# Fitting a minibinder to a bacterial TIR domain

The surface this binder covers centres on a helix that displays aromatic side chains beside small glycine and alanine residues. A neighbouring helix and several loops extend the patch, and lysines and glutamates line its edges. The target is a bacterial TIR domain-containing protein, and its partner is a helical minibinder of 64 residues.

Target sequence: MPYYQIQAILSGNRTKTITNKTENATLTDFVLPFISNGAIELNWGNNKNTYQVLELRIYKTKNAWDKKGGIKFEVLTQKSRNIYSFFEKKAMSILKAKTYPVFIIMPIQGDKFGTQNDQRIFKEFELRFQQIEALLQDFDCTAIRIDKEYALEELVKRIKQEIERSLFVIADLTEERPSCYFEAGYGEAKGKPIIYIASKESAIAPGSKTNIHFDIHRNVNYFSNHEEMNDKIKNVIEKNKEKLFTPAEERILQTG

Starting binder: MERLLEAFDDEELLALRRTTRRFIGAFEAVARRGDGSARAREMVRDLSRTADLIERKRARRARR

Co-folded model of the target and the binder:
């Protein structure tokens, strides 16, 4: 395992040396705080101290550095390349990803110039998306949907990409569109949690006292209006936070 | 559709077939109740065609 040696440049030409860290500790404990706040925390004995940092320098070594081992830290830095920029790129990627993507499966209604019914449907799904989008901001999530029609091959490629990077999926089944069911099926195939919703006016709900149940943890949440829709979504998110907010990226980091 | 199914590996196709069959069962239940049954029968037909295409794709891959 390689070692990372860190030099923090402070005001007044002072420096702090932090030695023998892992790659993950270098990123999370030093580089991210430096980029975010211009500061790092160090322990002096039992005290935590915050230092304002002008520059971080980072050096990779095969062996641990030992203060008593005869090689001065300055000699080590002269023979090694400063690799701060490698960590900066990783940290900026993390900081840009401030919200979690959530893919929204719903009918694409592109005919705002069609019949009155086509226009009503278009406006309804625009409003539903806006309401879901606003709710998801309360959970640090960004709603994503397919916003135009694609050729079928391009649509499948786009859907796979968005579902795979999403934390979970919300699927609106109201219009009983085969494409929406195909998208939901793929999400389940990738192991994504899916919150199913549908209007009580849909063919799968109203006039019947039976809800469709896919299994014990994927019930369809029926609604009569946008407030009820969002209350149902909010309730599912709150009851299932740990399941919904365990991203696949965390598993990849653990297996590296 | 068959060409698009090439983007899915065998494990994904199995899971997709399973979920499609669950959806078919849901629409068959709606169709039996009679309420909204014309749309439900259309969905059964459309989803059944999808399930058949998935099954044919899996069968062709198994011969390789």
């Amino acid at each position: 395992m390689p070692y990372y040696q860190i030099q923090a440049i402070l005001s007044g030409n002072r420096t702090k040396t932090i030695t023998n860290k892992t790659e993950n500790a270098t990123l999370t404990d030093f580089v991210l705080p430096f980029i975010s706040n211009g500061a790092i925390e160090l322990n002096w004995g039992n005290n935590k101290n915050t230092y304002q940092v002008l520059e971080l320098r980072i050096y990779k070594t095969k062996n641990a550095w030992d203060k008593k081992g005869g090689i001065k830290f300055e000699v080590l830095t002269q023979k090694s390349r400063n690799i701060y920029s490698f960590f900066e790129k990783k940290a900026m990627s993390i900081l840009k990803a401030k919200t979690y993507p959530v893919f929204i499966i719903m009918p694409i209604q592109g005919d705002k110039f069609g019949t009155q019914n086509d226009q009503r449907i278009f406006k309804e799904f625009e409003l539903r998306f806006q309401q879901i989008e606003a709710l998801l901001q309360d959970f640090d999530c960004t709603a994503i949907r397919i916003d135009k029609e694609y050729a079928l091959e391009e649509l499948v490629k786009r859907i796979k990409q968005e579902i795979e990077r999403s934390l979970f999926v919300i699927a609106d089944l109201t219009e009983e569109r085969p494409s929406c069911y195909f998208e939901a099926g793929y999400g389940e195939a990738k192991g994504k949690p899916i919150i199913y919703i549908a209007s009580k006016e849909s063919a799968i709900a109203p006039g019947s006292k039976t809800n469709i149940h896919f299994d014990i943890h994927r019930n369809v949440n029926y609604f009569s209006n946008h407030e009820e829709m969002n209350d149902k979504i909010k309730n599912v998110i709150e009851k299932n936070k740990e399941k919904l907010f365990t991203p696949a990226e965390e598993r990849i980091l653990q297996t590296g | 559709m068959e060409r698009l199914l090439e983007a899915f590996d065998d494990e994904e196709l199995l899971a997709l077939r399973r979920t499609t069959r669950r959806f078919i069962g849901a629409f068959e239940a709606v169709a039996r109740r009679g309420d909204g049954s014309a749309r439900a029968r259309e969905m059964v037909r459309d989803l059944s065609r999808t399930a058949d295409l998935i099954e044919r794709k899996r069968a062709r891959r198994a011969r390789r």

Every effect on binding described here came from computation on modelled structures, not from experiment. Each trial edited the best design so far, called the reference. Residues numbered up to 64 are the binder's, and those above 150 are the target's.

## Trial 1: Positions 23 and 26

With tyrosine in place of both Phe23 and Ala26, the binder was predicted to bind worse. Phe23 had nestled against the target's Tyr181, Ala184, Gly185 and Phe214. The added bulk may have crowded that site, but the variant could not be placed reliably.

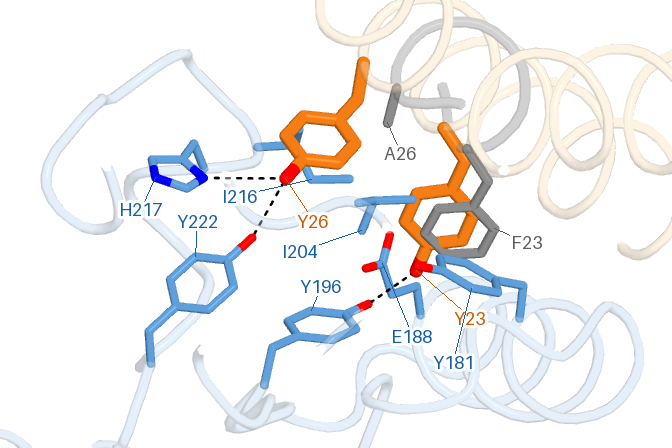
Tyrosines in place of Phe23 and Ala26 near Tyr181, Glu188 and Ile216, with old side chains gray, new ones orange and target residues blue. Throughout, dashed lines are the polar contacts of just the one model drawn; the discussion ignores those that don't recur across predictions.

## Trial 2: Positions 15, 36 and 50

Glycine in place of Ala15, asparagine in place of Gly36 and isoleucine in place of Thr50 made a far stronger predicted binder. The pose shifted, Asn36 reached the target's Ala203, and Ile50 settled against Phe182, which threonine had only grazed. Gly15 largely let go of Ala189. Better nonpolar cover for Phe182 plausibly helped, though no edit was tested alone. All three entered the reference.

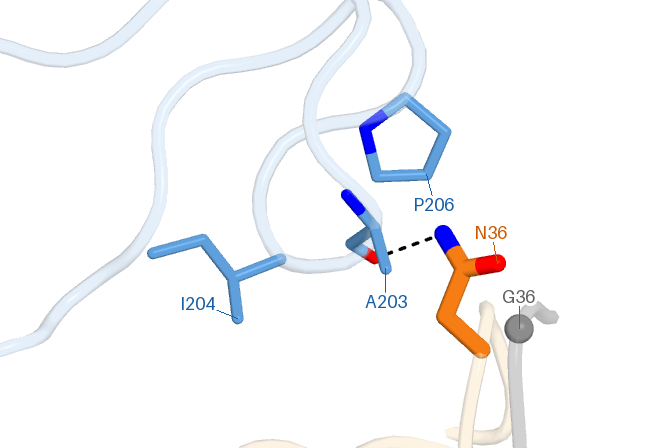
Asparagine in place of Gly36, with target Ala203, Ile204 and Pro206.

## Trial 3: Positions 12 and 23

Aspartate in place of Glu12 and glycine in place of Phe23 brought a large predicted loss of affinity. Glu12 had formed salt bridges with the target's Lys160 and Lys190. No dependable complex emerged, but aspartate's shorter reach and the missing ring were both plausible causes.

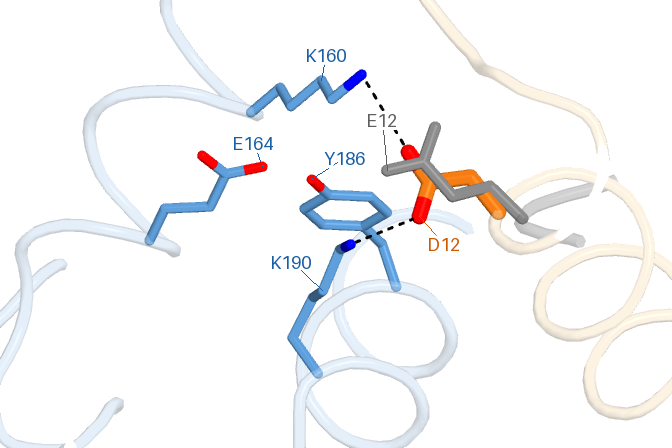
Aspartate in place of Glu12, with target Lys160, Tyr186 and Lys190.

## Trial 4: Positions 16 and 22

A variant with phenylalanine in place of Leu16 and valine in place of Arg22 was expected to bind much more weakly. Leu16 had rested on the target's Phe182 and Tyr186, where a ring might not fit, and valine could not replace arginine's salt bridge to Glu188. The pose was too uncertain to check either explanation.

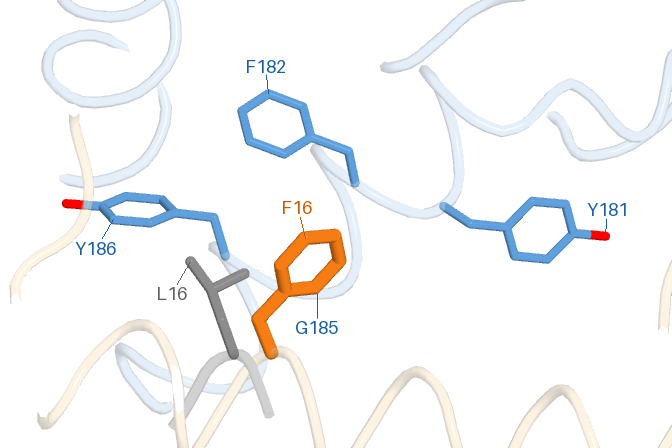
Phenylalanine in place of Leu16, with target Phe182, Gly185 and Tyr186.

## Trial 5: Positions 23, 40 and 43

With leucine in place of Phe23, valine in place of Ala40 and tryptophan in place of Met43, modelled binding was far worse. Phe23 and Met43 had both touched the target's Tyr181, while Ala40 had no lasting contact. Reshaping the surface around Tyr181 may have spoiled the fit, though no trustworthy structure resulted.

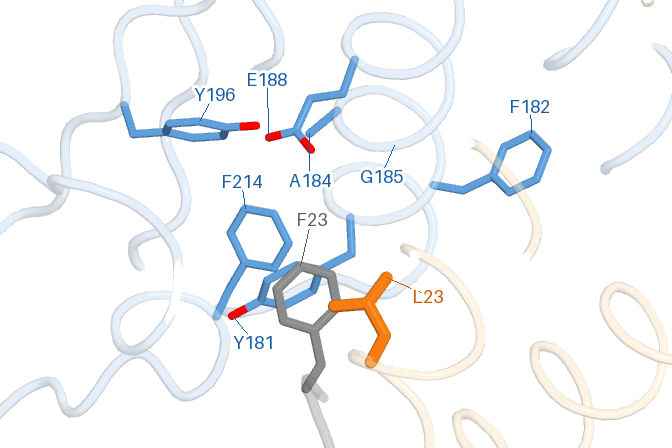
Leucine in place of Phe23, with target Tyr181, Gly185 and Phe214.

## Trial 6: Positions 4 and 39

Glycine in place of Leu4 and lysine in place of Arg39 produced a stronger predicted binder, which became the reference. Gly4 gave up leucine's packing against the target's Leu152 and Val156. Lys39 lay against Glu176 and Ala203, without arginine's hydrogen bonds to the Glu175 and Glu176 backbone. These contacts did not explain the gain.

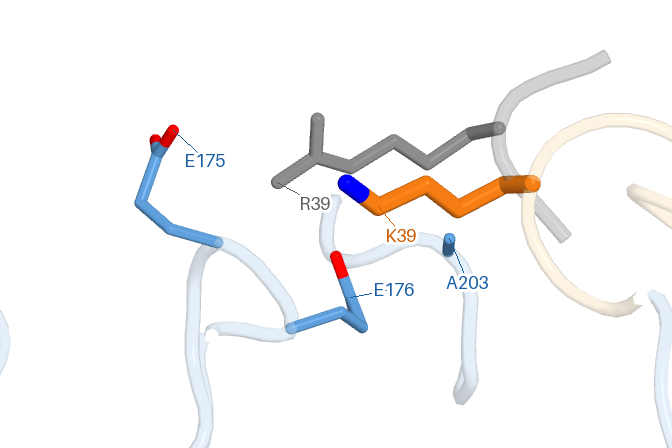
Lysine in place of Arg39, with target Glu175, Glu176 and Ala203.

## Trial 7: Positions 23 and 26

Tyrosine in place of both Phe23 and Ala26, now on the updated reference, caused a large computed drop in affinity. Tyr23 kept the target's Tyr181 and hydrogen-bonded to Glu188 and Tyr196, but lost Phe214. Position 26 traded Ile212 for Ile204 and Thr210. Burying a hydroxyl strips away its water, a cost the new bonds may not have repaid.

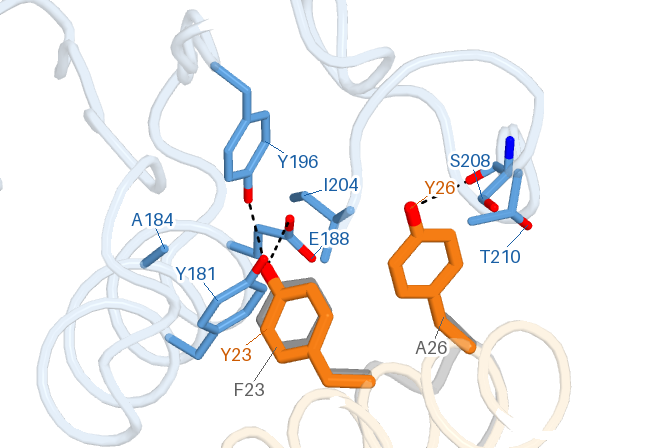
Tyrosines in place of Phe23 and Ala26, with target Tyr181, Glu188, Tyr196 and Ile204.

## Trial 8: Positions 3 and 8

Histidine in place of Arg3 and isoleucine in place of Phe8 were expected to weaken binding. Position 3 still touched the target's Glu153. Ile8 retained Phe182 and Tyr186 but no longer reached Val156 or Lys160, suggesting that the broad ring had helped bridge the two target helices.

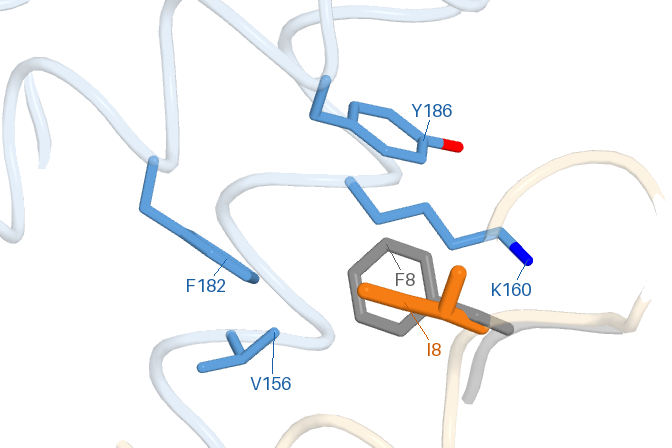
Isoleucine in place of Phe8, with target Val156, Lys160, Phe182 and Tyr186.

## Trial 9: Positions 19 and 20

With serine in place of Thr19 and methionine in place of Thr20, predicted binding improved. Position 19 switched its hydrogen bond from the target's Gly185 backbone to Glu188. Met20 reached Phe182, whereas threonine had lacked a steady partner. Nearby, Leu16 gained contact with Gly185 and Phe23 with Ile216, hinting at a snugger helix. Both edits were carried forward.

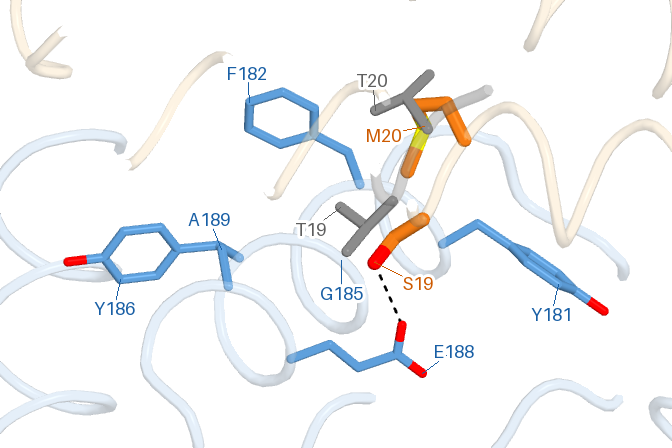
Serine in place of Thr19 and methionine in place of Thr20, with target Phe182, Gly185 and Glu188.

## Trial 10: Positions 22 and 43

Histidine in place of Arg22 and lysine in place of Met43 yielded a much weaker modelled binder. The salt bridge to the target's Glu188 vanished. Lys43 hydrogen-bonded to the Glu176 backbone but left Pro178 and Tyr181, whose rings probably suited an uncharged chain better. The pose also shifted, and Phe27 lost Glu176 and Ile204.

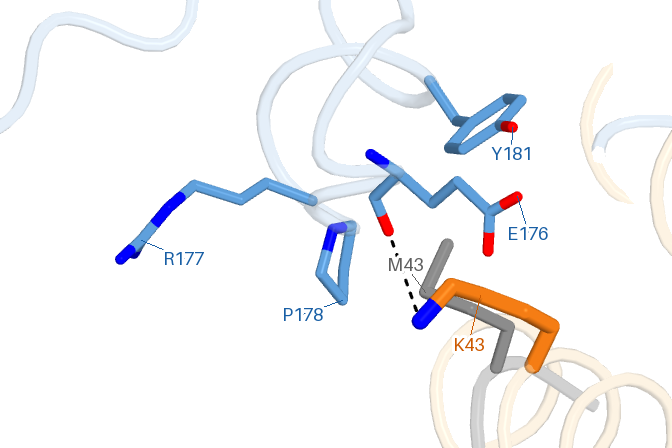
Lysine in place of Met43, with target Glu176, Pro178 and Tyr181.

## Trial 11: Positions 7, 12 and 43

For valine in place of Ala7, leucine in place of Glu12 and alanine in place of Met43, the prediction was a large loss of affinity. Position 7 stayed peripheral. Leu12 still touched the target but could form neither glutamate's salt bridges nor its hydrogen bond to Tyr186. Ala43 fell short of Glu176, Pro178 and Tyr181. Either loss could have mattered.

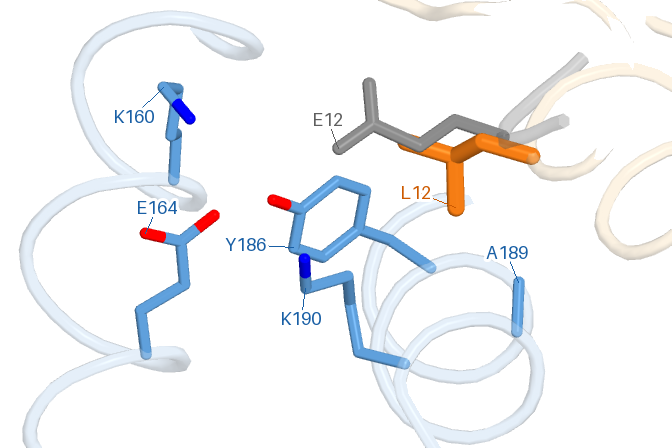
Leucine in place of Glu12, with target Lys160, Tyr186 and Lys190.

## Trial 12: Positions 23 and 39

Valine in place of Phe23 and tryptophan in place of Lys39 were expected to weaken binding greatly. Val23 kept the target's Tyr181 but lost Ile216, while position 39 moved from Ala203 to Glu176. The binder shifted, separating Met20 from Phe182 and Phe27 from Ile204, perhaps because Phe23 had helped seat their helix.

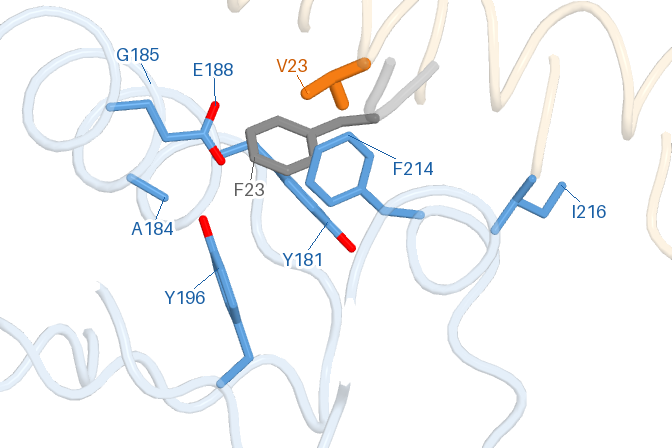
Valine in place of Phe23, with target Tyr181, Phe214 and Ile216.

## Trial 13: Positions 12 and 46

With arginine in place of both Glu12 and Asp46, computed binding was worse. Position 46 stayed against the target's Pro178. Arg12 hydrogen-bonded to the Ala189 backbone, but lost the salt bridges and put a positive charge beside Lys190, a likely source of repulsion.

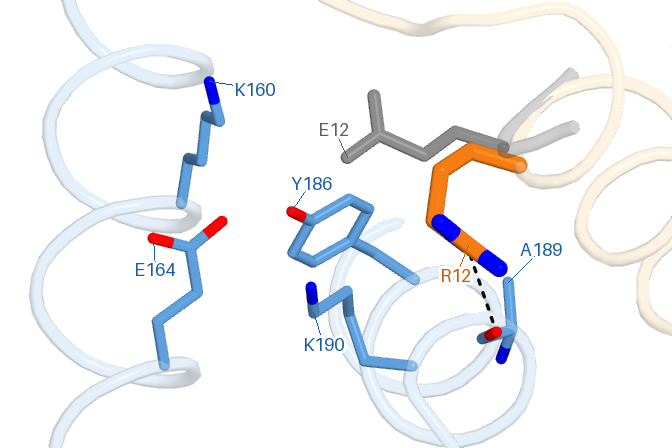
Arginine in place of Glu12, with target Lys160, Ala189 and Lys190.

## Trial 14: Positions 8 and 19

Arginine in place of Phe8 and isoleucine in place of Ser19 made a far weaker predicted binder. Arg8 kept none of the ring's packing, and Met1 and Leu5 left the target's Phe182. Ile19 touched Gly185, Glu188 and Ala189 but lacked serine's hydrogen bond. A new salt bridge from Asp9 to Lys160 apparently could not compensate.

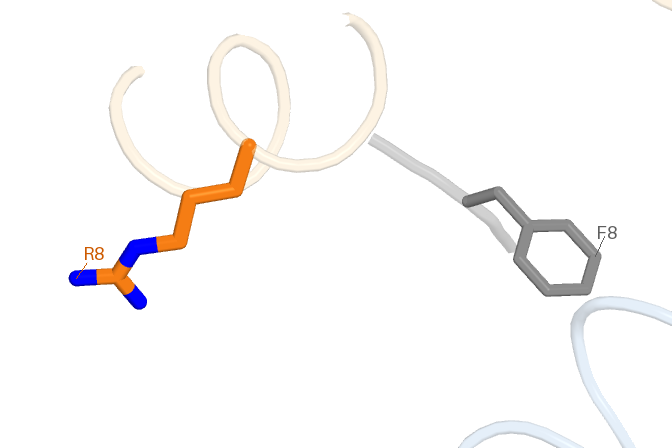
Arginine in place of Phe8, with the old binder laid onto the new pose and no target residue near enough to draw.

## Trial 15: Positions 17 and 39

Tryptophan in place of Arg17 and arginine in place of Lys39 left predicted affinity about the same, so the reference stood. Neither residue at position 17 steadily engaged the target. Arg39 exchanged contact with Ala203 for a hydrogen bond to the Glu176 backbone, possibly an even trade.

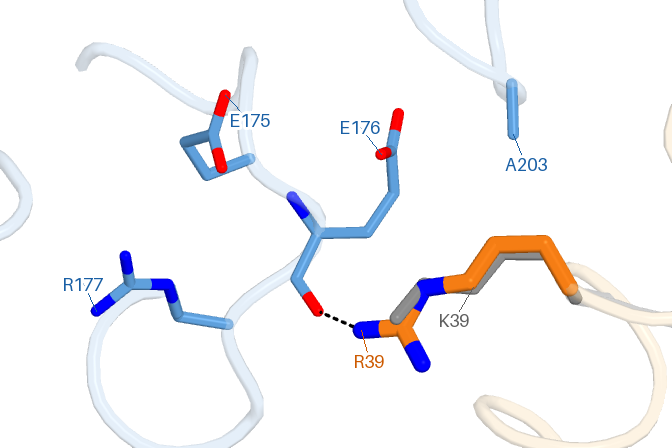
Arginine in place of Lys39, with target Glu176 and Ala203.

## Trial 16: Positions 7 and 33

A variant with glutamine in place of Ala7 and phenylalanine in place of Arg33 was expected to bind about as well as the reference, and was not kept. Gln7 engaged the target's Glu153, Val156 and Lys160. Phe33 leaned on Ile212, giving up hydrogen bonds to the Ala203 and Ala205 backbone. Gains and losses may have cancelled.

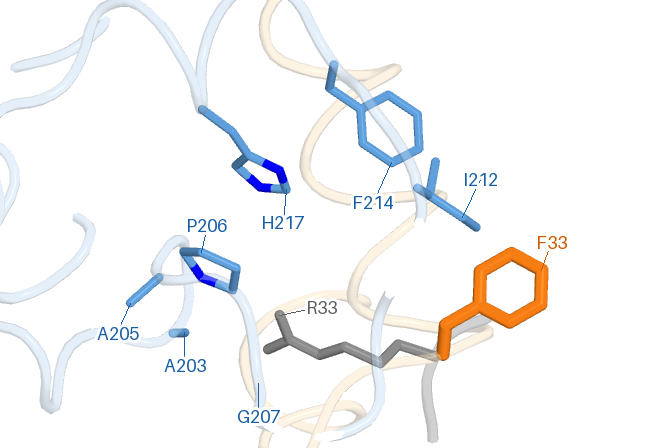
Phenylalanine in place of Arg33, with target Ala203, Ala205 and Ile212.

## Trial 17: Positions 7, 20 and 36

With glutamate in place of Ala7, phenylalanine in place of Met20 and isoleucine in place of Asn36, modelled binding was far worse. Glu7 touched the target's Val156, Phe20 reached Tyr181 as well as Phe182, and Ile36 lost Ala203. Arg33 also lost its bond to Ala205. The contacts did not clearly explain so large a drop.

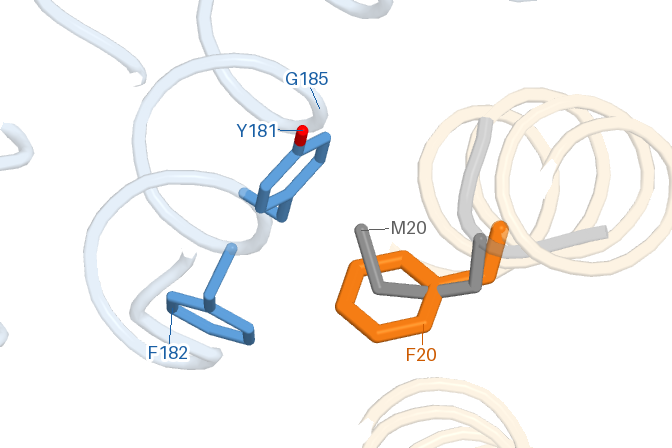
Phenylalanine in place of Met20, with target Tyr181, Phe182 and Gly185.

## What this target wants

The best design came from trial 9, carrying Gly4, Gly15, Ser19, Met20, Asn36, Lys39 and Ile50. Its interface was modelled with confidence, and its predicted binding was far better than the starting binder's.

Final binder: MERGLEAFDDEELLGLRRSMRRFIGAFEAVARRGDNSAKAREMVRDLSRIADLIERKRARRARR

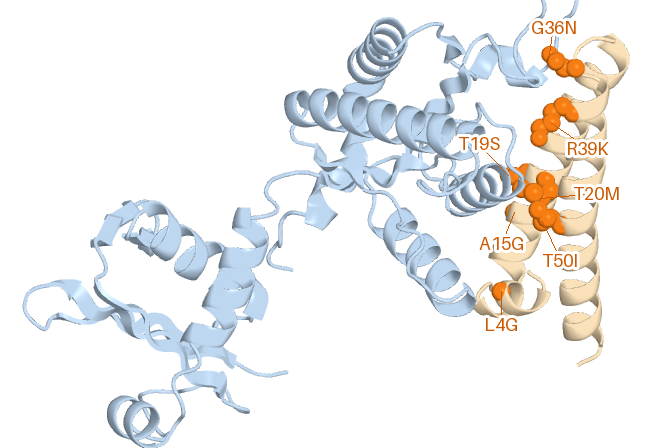
The final complex, with the target pale blue, the binder pale orange and side chains that differ from the start as orange spheres.

The predictions favored a nonpolar core over the target's Tyr181, Phe182 and Tyr186: phenylalanine at binder positions 8, 23 and 27, leucine at 16, methionine at 20 and 43, and isoleucine at 50. Around it, they favored complementary polar groups, with Glu12 between the target's Lys160 and Lys190, and Ser19 and Arg22 facing Glu188. Position 39 appeared to accept lysine or arginine.

Because edits came in groups, these preferences remain inferences. The predictions argued against replacing Phe8 or Phe23, shortening or charging position 43, and removing the charge pairing at 12 or 22. New contacts alone were a poor guide, as several variants gained them and were still predicted to bind worse.